A tyrosine set in a loop, between a leucine and an arginine, is the landmark of this site on the target, an ASCH domain-containing protein from Pseudomonadota. Every structure and binding effect described here is computed, and none is measured.

Target sequence: MARIKALSIVAPGGSRIASGEKTLEVRRWRPNLGADEDLLIVENRCFLYRDGDIDPDGRAVAVVRISGVRAFTPNDIEAACASSYEDGWLAWEISHLRPIAKPFPAIAARKIYTLDVEDEFLREK

Starting minibinder, 63 residues: MKEITISVKLKDITNETLDKLAELAVDFNPSVGVFIFKLSDNERLRIEIDDDDKYVKLTKIIK

Structure prediction before any mutation:
């Protein structure tokens, strides 16, 4: 059993992270996460708008780290797989990508939350 | 630039309504909680969810 921090990303953002296509995540807030802490990426389908919203049908697809947080710029749109840009948005630099060999069910929630997962589920491809 | 802003409590809006807005938006970024509607070449409606303030801000921008 491992206790791991998680971030939910609406499909197909999580799969794009797992494939390496998406190398930036865009948020208006900074992660409460150290650069050496692992972050589980949970892909879900329901938009989560407010505190307390959950999606029980999330799917864990990758483990990453966030190596830096900087201003999001128009040049970052492609790397973030984003559709637009506004001043004030933050780019989270994704690093240390470890796609999960067998993606597994996980509850999706807002912001950075914590899950307890079996160690064998986190095995890399 | 002229802006007209209305604030509505997030708890007074259903997720069903927010989903409908996301479907109708010309741009929706759920990671940042912003919906953009293009009303005309020089008019935009921005709907912005602010987690910390528990409000939804509707801003009409004429530019």

All mutations are in the binder. Each mutant is built from and compared with the baseline, the best design so far. The first baseline is the starting design, which has no reliable placement on the target and thus no contacts to compare.

## Mutant 1

What follows from changing isoleucine 13 to valine and aspartate 52 to glutamate, both in loops?

Prediction: The pair scores level with the baseline and is dropped. Val13 makes a backbone hydrogen bond to target Arg50, while Glu52 finds no lasting partner.

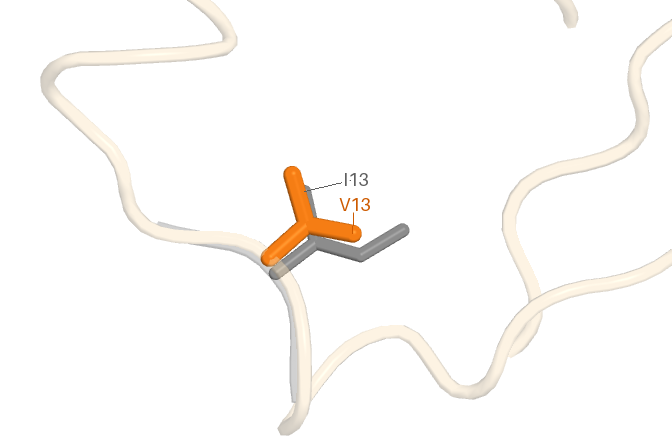
Isoleucine 13 to valine, old side chain gray and new orange; target residues, blue in close-ups, are too distant to appear. Dashes in these pictures mark polar contacts in a single prediction; the text counts only contacts that most of the models share.

## Mutant 2

Does aspartate 53 to glycine, in a loop, alter binding?

Prediction: Expected affinity hardly moves, so the baseline stays. Gly53 and target Asp51 share a hydrogen bond between their backbones, which brings no evident gain.

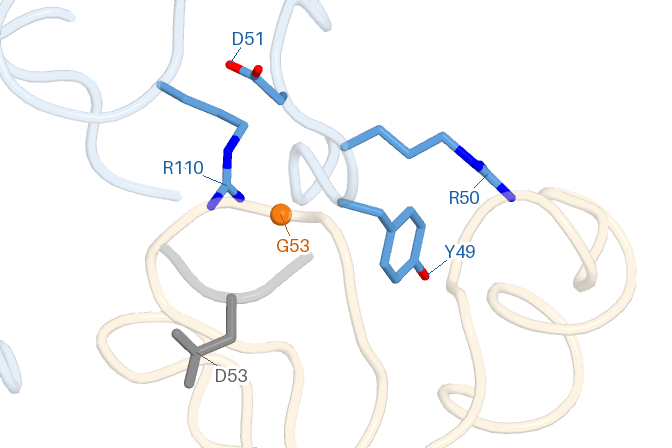
Aspartate 53 to glycine near target Arg50 and Asp51, with the old binder overlaid on the new pose.

## Mutant 3

How does arginine 46 to glutamate, in strand 4, fare?

Prediction: The modelled interaction gets weaker, and Arg46 is retained. Reversing the charge may be responsible, but neither design is placed reliably enough to tell.

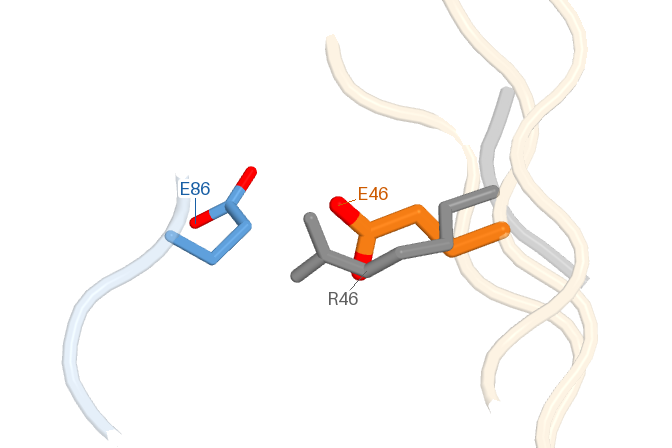
Arginine 46 to glutamate near target Glu86, with the old binder overlaid on the new pose.

## Mutant 4

What about lysine 20 to glutamate, in helix 1?

Prediction: This charge reversal scores about even with the baseline and is set aside. The binder's position on the target remains uncertain.

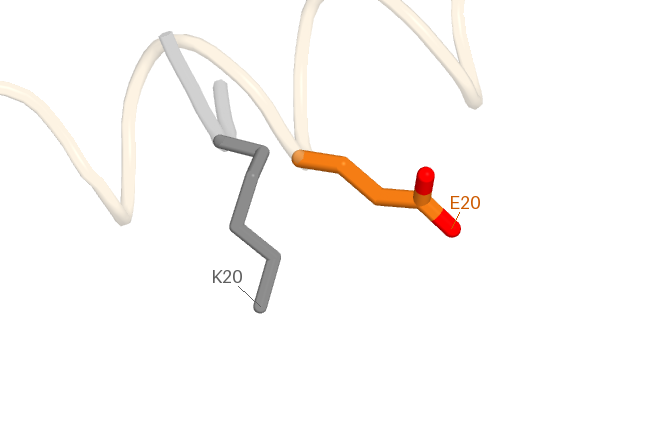
Lysine 20 to glutamate, with no target residue near enough to draw.

## Mutant 5

What does isoleucine 49 to alanine do in strand 4?

Prediction: It is expected to reduce affinity, so Ile49 stays. No dependable contacts explain this, though alanine offers less hydrophobic surface and generally suits strands less well.

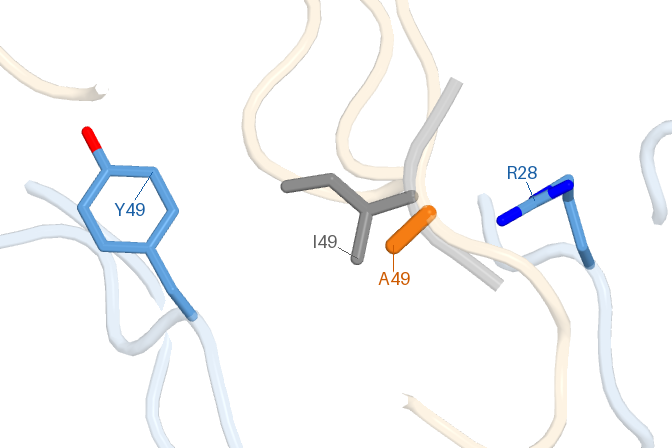
Isoleucine 49 to alanine beside target Arg28 and Tyr49.

## Mutant 6

Does lysine 63 to phenylalanine, at the chain's end, matter?

Prediction: Modelled binding is much the same, and the baseline stands. The new ring makes no consistent contact with the target.

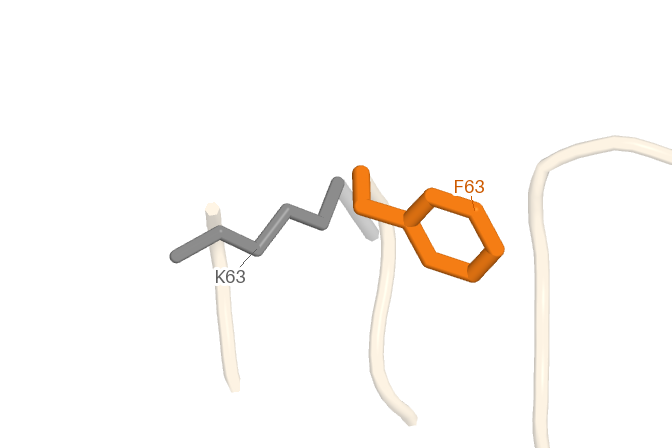
Lysine 63 to phenylalanine, with the old binder overlaid on the new pose and no target residue nearby.

## Mutant 7

What comes of serine 31 to phenylalanine in a loop, with glutamate 48 to tryptophan in strand 4?

Prediction: Together they leave predicted affinity about where it was, and neither is kept. The added aromatic surface yields no settled binding position.

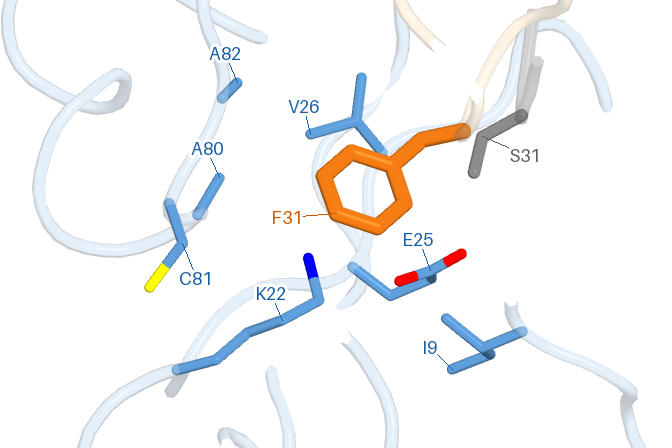
Serine 31 to phenylalanine near target residues including Ile9, Glu25 and Val26.

## Mutant 8

And serine 31 to threonine with glutamate 48 to proline?

Prediction: This mutant scores below the baseline and is discarded. Its placement is unresolved. Proline lacks a backbone NH and may disturb strand 4, but neither mutation is tested alone.

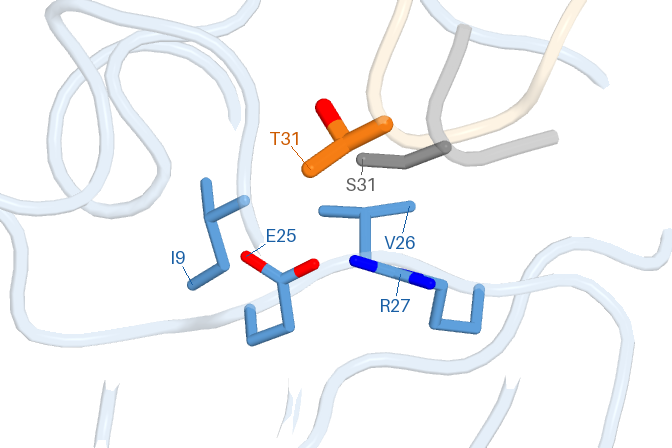
Serine 31 to threonine near target Glu25, Val26 and Arg27.

## Mutant 9

How do the loop mutations isoleucine 13 to tryptophan and aspartate 51 to arginine perform?

Prediction: The modelled interaction is essentially unchanged, so both are dropped. With these larger side chains, the binder still lacks a clear docking position.

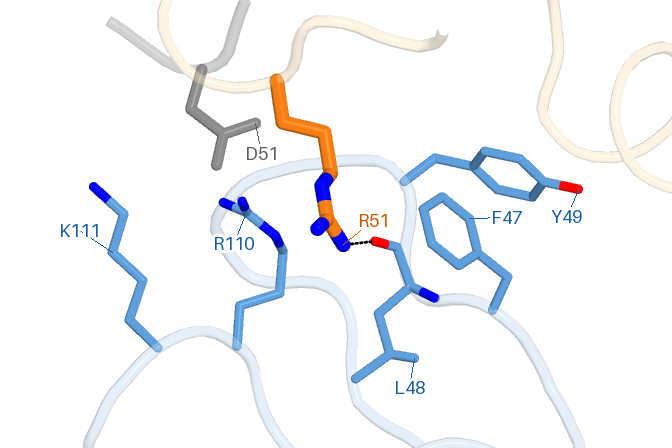
Aspartate 51 to arginine near target Tyr49, Arg110 and Lys111.

## Mutant 10

What is the effect of aspartate 52 to asparagine?

Prediction: It roughly ties with the baseline and is not adopted. The neutral amide in this loop only grazes target Lys111.

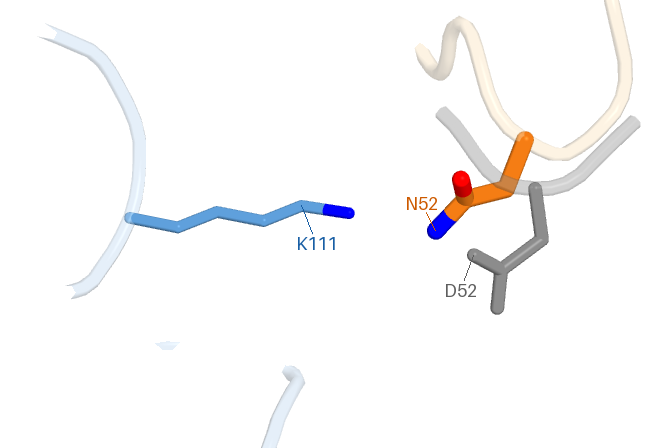
Aspartate 52 to asparagine beside target Lys111.

## Mutant 11

What happens with proline 30 to leucine and valine 32 to aspartate, in one loop?

Prediction: The pair is expected to reduce affinity and is rejected. There are no trustworthy contacts to consult; losing proline's rigidity or valine's hydrophobic surface could each contribute.

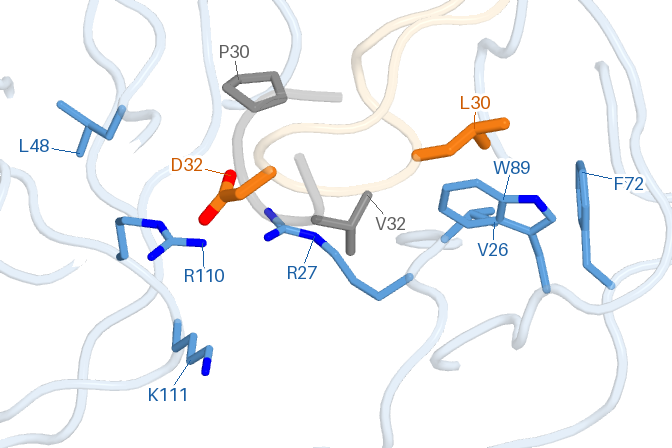
Proline 30 to leucine and valine 32 to aspartate near target Val26, Arg27 and Trp89, with the old binder overlaid.

## Mutant 12

How does proline 30 to glutamate combine with glycine 33 to leucine, in strand 3?

Prediction: The modelled interaction weakens, leaving the baseline in place. Without a reliable complex or either single mutant, the loss cannot be assigned to one position.

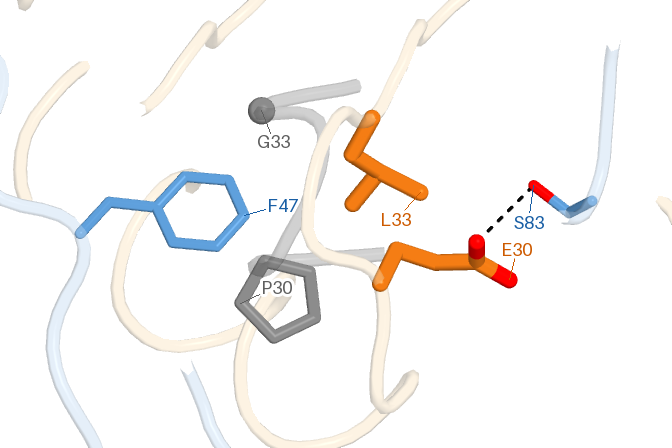
Proline 30 to glutamate and glycine 33 to leucine near target Phe47 and Ser83, with the old binder overlaid.

## Mutant 13

What results from isoleucine 36 to lysine, in strand 3, plus aspartate 53 to glycine?

Prediction: The mutant scores above the baseline, and both mutations carry forward. The binder now has a defined position: Lys36 forms a salt bridge with target Glu86, and Gly53 bonds backbone to backbone with target Asp51. Since Gly53 alone made little difference, the complementary charge of Lys36 probably matters, perhaps in concert with the glycine.

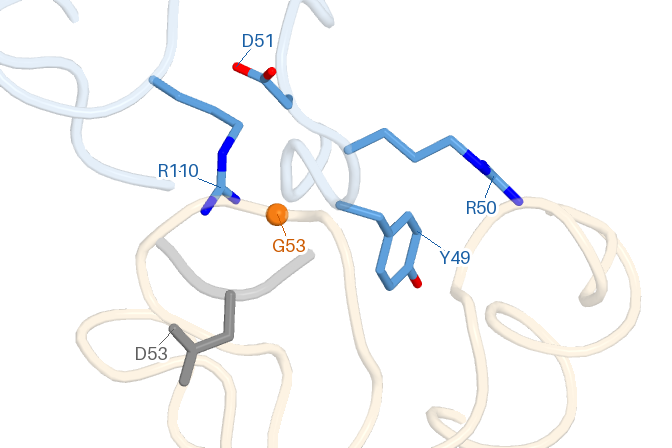
Aspartate 53 to glycine near target Tyr49, Arg50 and Asp51, with the old binder overlaid on the new pose.

## Mutant 14

Does isoleucine 4 to threonine, in strand 1, change anything?

Prediction: The modelled interaction gets stronger, and Thr4 joins the baseline. Neither side chain contacts the target consistently. Elsewhere, binder Asn29 gains a hydrogen bond to target Ser84, and binder Glu48 stops packing against target Arg28. The effect seems indirect, and these contacts do not clearly explain it.

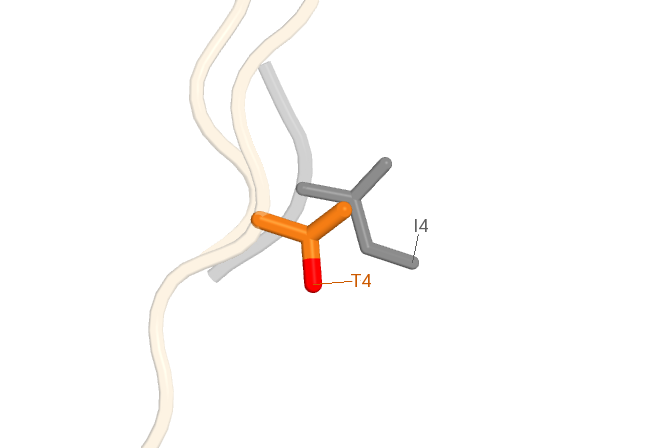
Isoleucine 4 to threonine, with no target residue close enough to show.

## Mutant 15

What of asparagine 29 to valine in strand 2, with valine 32 to phenylalanine in the following loop?

Prediction: They are expected to reduce affinity, and neither is kept. Val29 still rests against target Trp89 but loses the amide's hydrogen bond to target Ser84. Phe32 keeps valine's contacts with target Val26, Arg27, Arg28 and Trp89, gaining no partner. Either the lost bond or the extra bulk could be responsible.

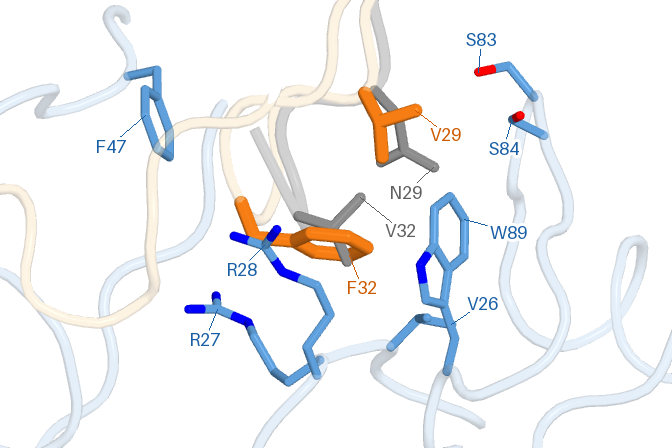
Asparagine 29 to valine and valine 32 to phenylalanine among target Val26, Arg28, Ser84 and Trp89.

## Mutant 16

How does aspartate 52 to glutamate fare by itself?

Prediction: Computed binding holds steady, and Asp52 stays. Both acids form a salt bridge with target Lys111, suggesting that this contact tolerates either length.

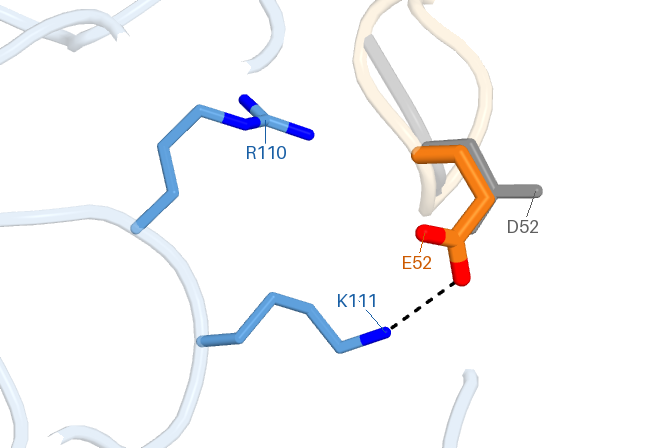
Aspartate 52 to glutamate beside target Arg110 and Lys111.

## Mutant 17

What does lysine 11 to glutamine do in its loop?

Prediction: It scores on a par with the baseline and is left out. Both side chains merely brush target Arg50, which may be why removing the charge matters little.

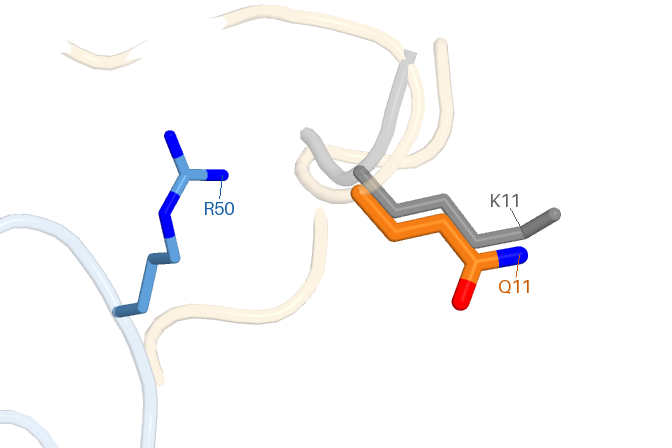
Lysine 11 to glutamine near target Arg50.

## Mutant 18

What follows from asparagine 15 to phenylalanine, in helix 1?

Prediction: The modelled interaction gets far weaker, so Asn15 remains. Its hydrogen bond to target Arg50 gives way to a ring lying against target Tyr49, Arg50 and Asp53. Binder Phe35 and Glu48 gain packing, but binder Asn29 loses its bond to target Ser84, and binder Lys36 its packing against target Glu86. This largely charged patch apparently suits a small polar group better than a bulky hydrophobic one.

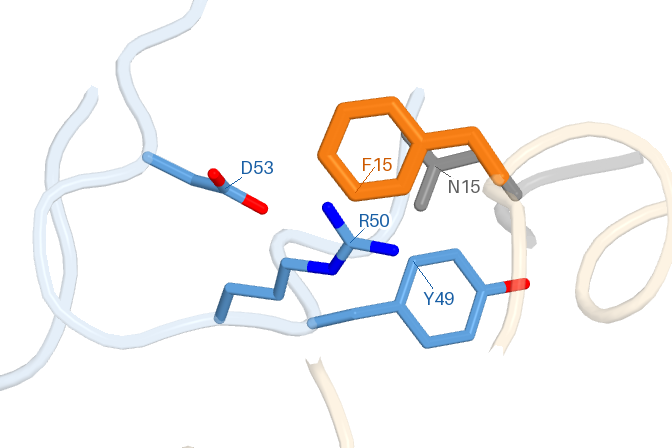
Asparagine 15 to phenylalanine beside target Tyr49, Arg50 and Asp53.

## Mutant 19

What follows from glycine 33 to asparagine, in strand 3?

Prediction: It is expected to enhance affinity greatly and is kept. Gly33 scarcely reaches target Phe47, whereas Asn33 hydrogen bonds to the backbone of target Leu48. Binder Asn15 adds contacts with target Tyr49 and Asp53, and binder Leu18 gains a backbone hydrogen bond to that tyrosine. In exchange, binder Asn29, Ser31 and Ile49 lose contacts with target Ser84, Arg27 and Phe47, respectively. The new amide plausibly seats the binder more snugly against the tyrosine's loop.

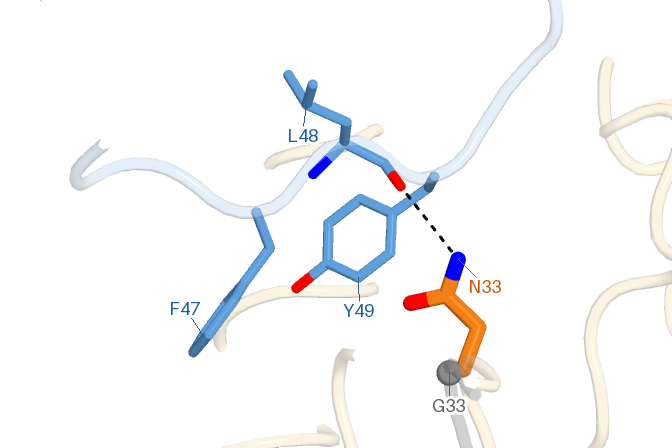
Glycine 33 to asparagine beside target Phe47, Leu48 and Tyr49.

## What the target wants

The best design is mutant 19, which scores far above the start and has a confidently predicted interface. It carries isoleucine 4 to threonine, glycine 33 to asparagine, isoleucine 36 to lysine and aspartate 53 to glycine.

Final sequence: MKETTISVKLKDITNETLDKLAELAVDFNPSVNVFKFKLSDNERLRIEIDDDGKYVKLTKIIK

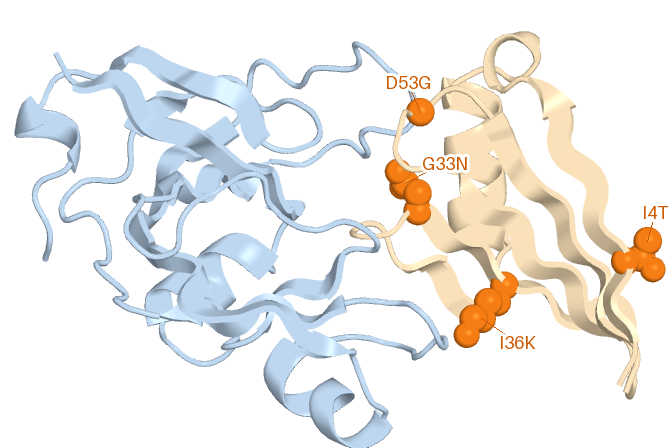
The final complex, target pale blue and binder pale orange, with side chains that differ from the start as orange spheres.

The predictions favor a binder that surrounds target Tyr49 with hydrophobic side chains, here Leu18, Phe28, Phe35 and Ile49, while small amides at binder positions 15 and 33 hydrogen bond to the same target loop. Binder Pro30 adds nonpolar packing against target Val10 and Phe47, as do binder Val32 and Val34 against target Trp89.

They also favor complementary charges: binder Lys36 and Arg46 meet target Glu86, and binder Glu48 and Asp51 meet target Arg28. Either acid at binder position 52 serves target Lys111. Gly53 contributes a backbone contact, and Thr4 is favored for unclear reasons.

The predictions argue against phenylalanine at binder position 15, glutamate at 46 and alanine at 49. Replacing binder Pro30 or Val32, or putting proline at 48, also looks unfavorable, though that evidence comes only from paired mutations.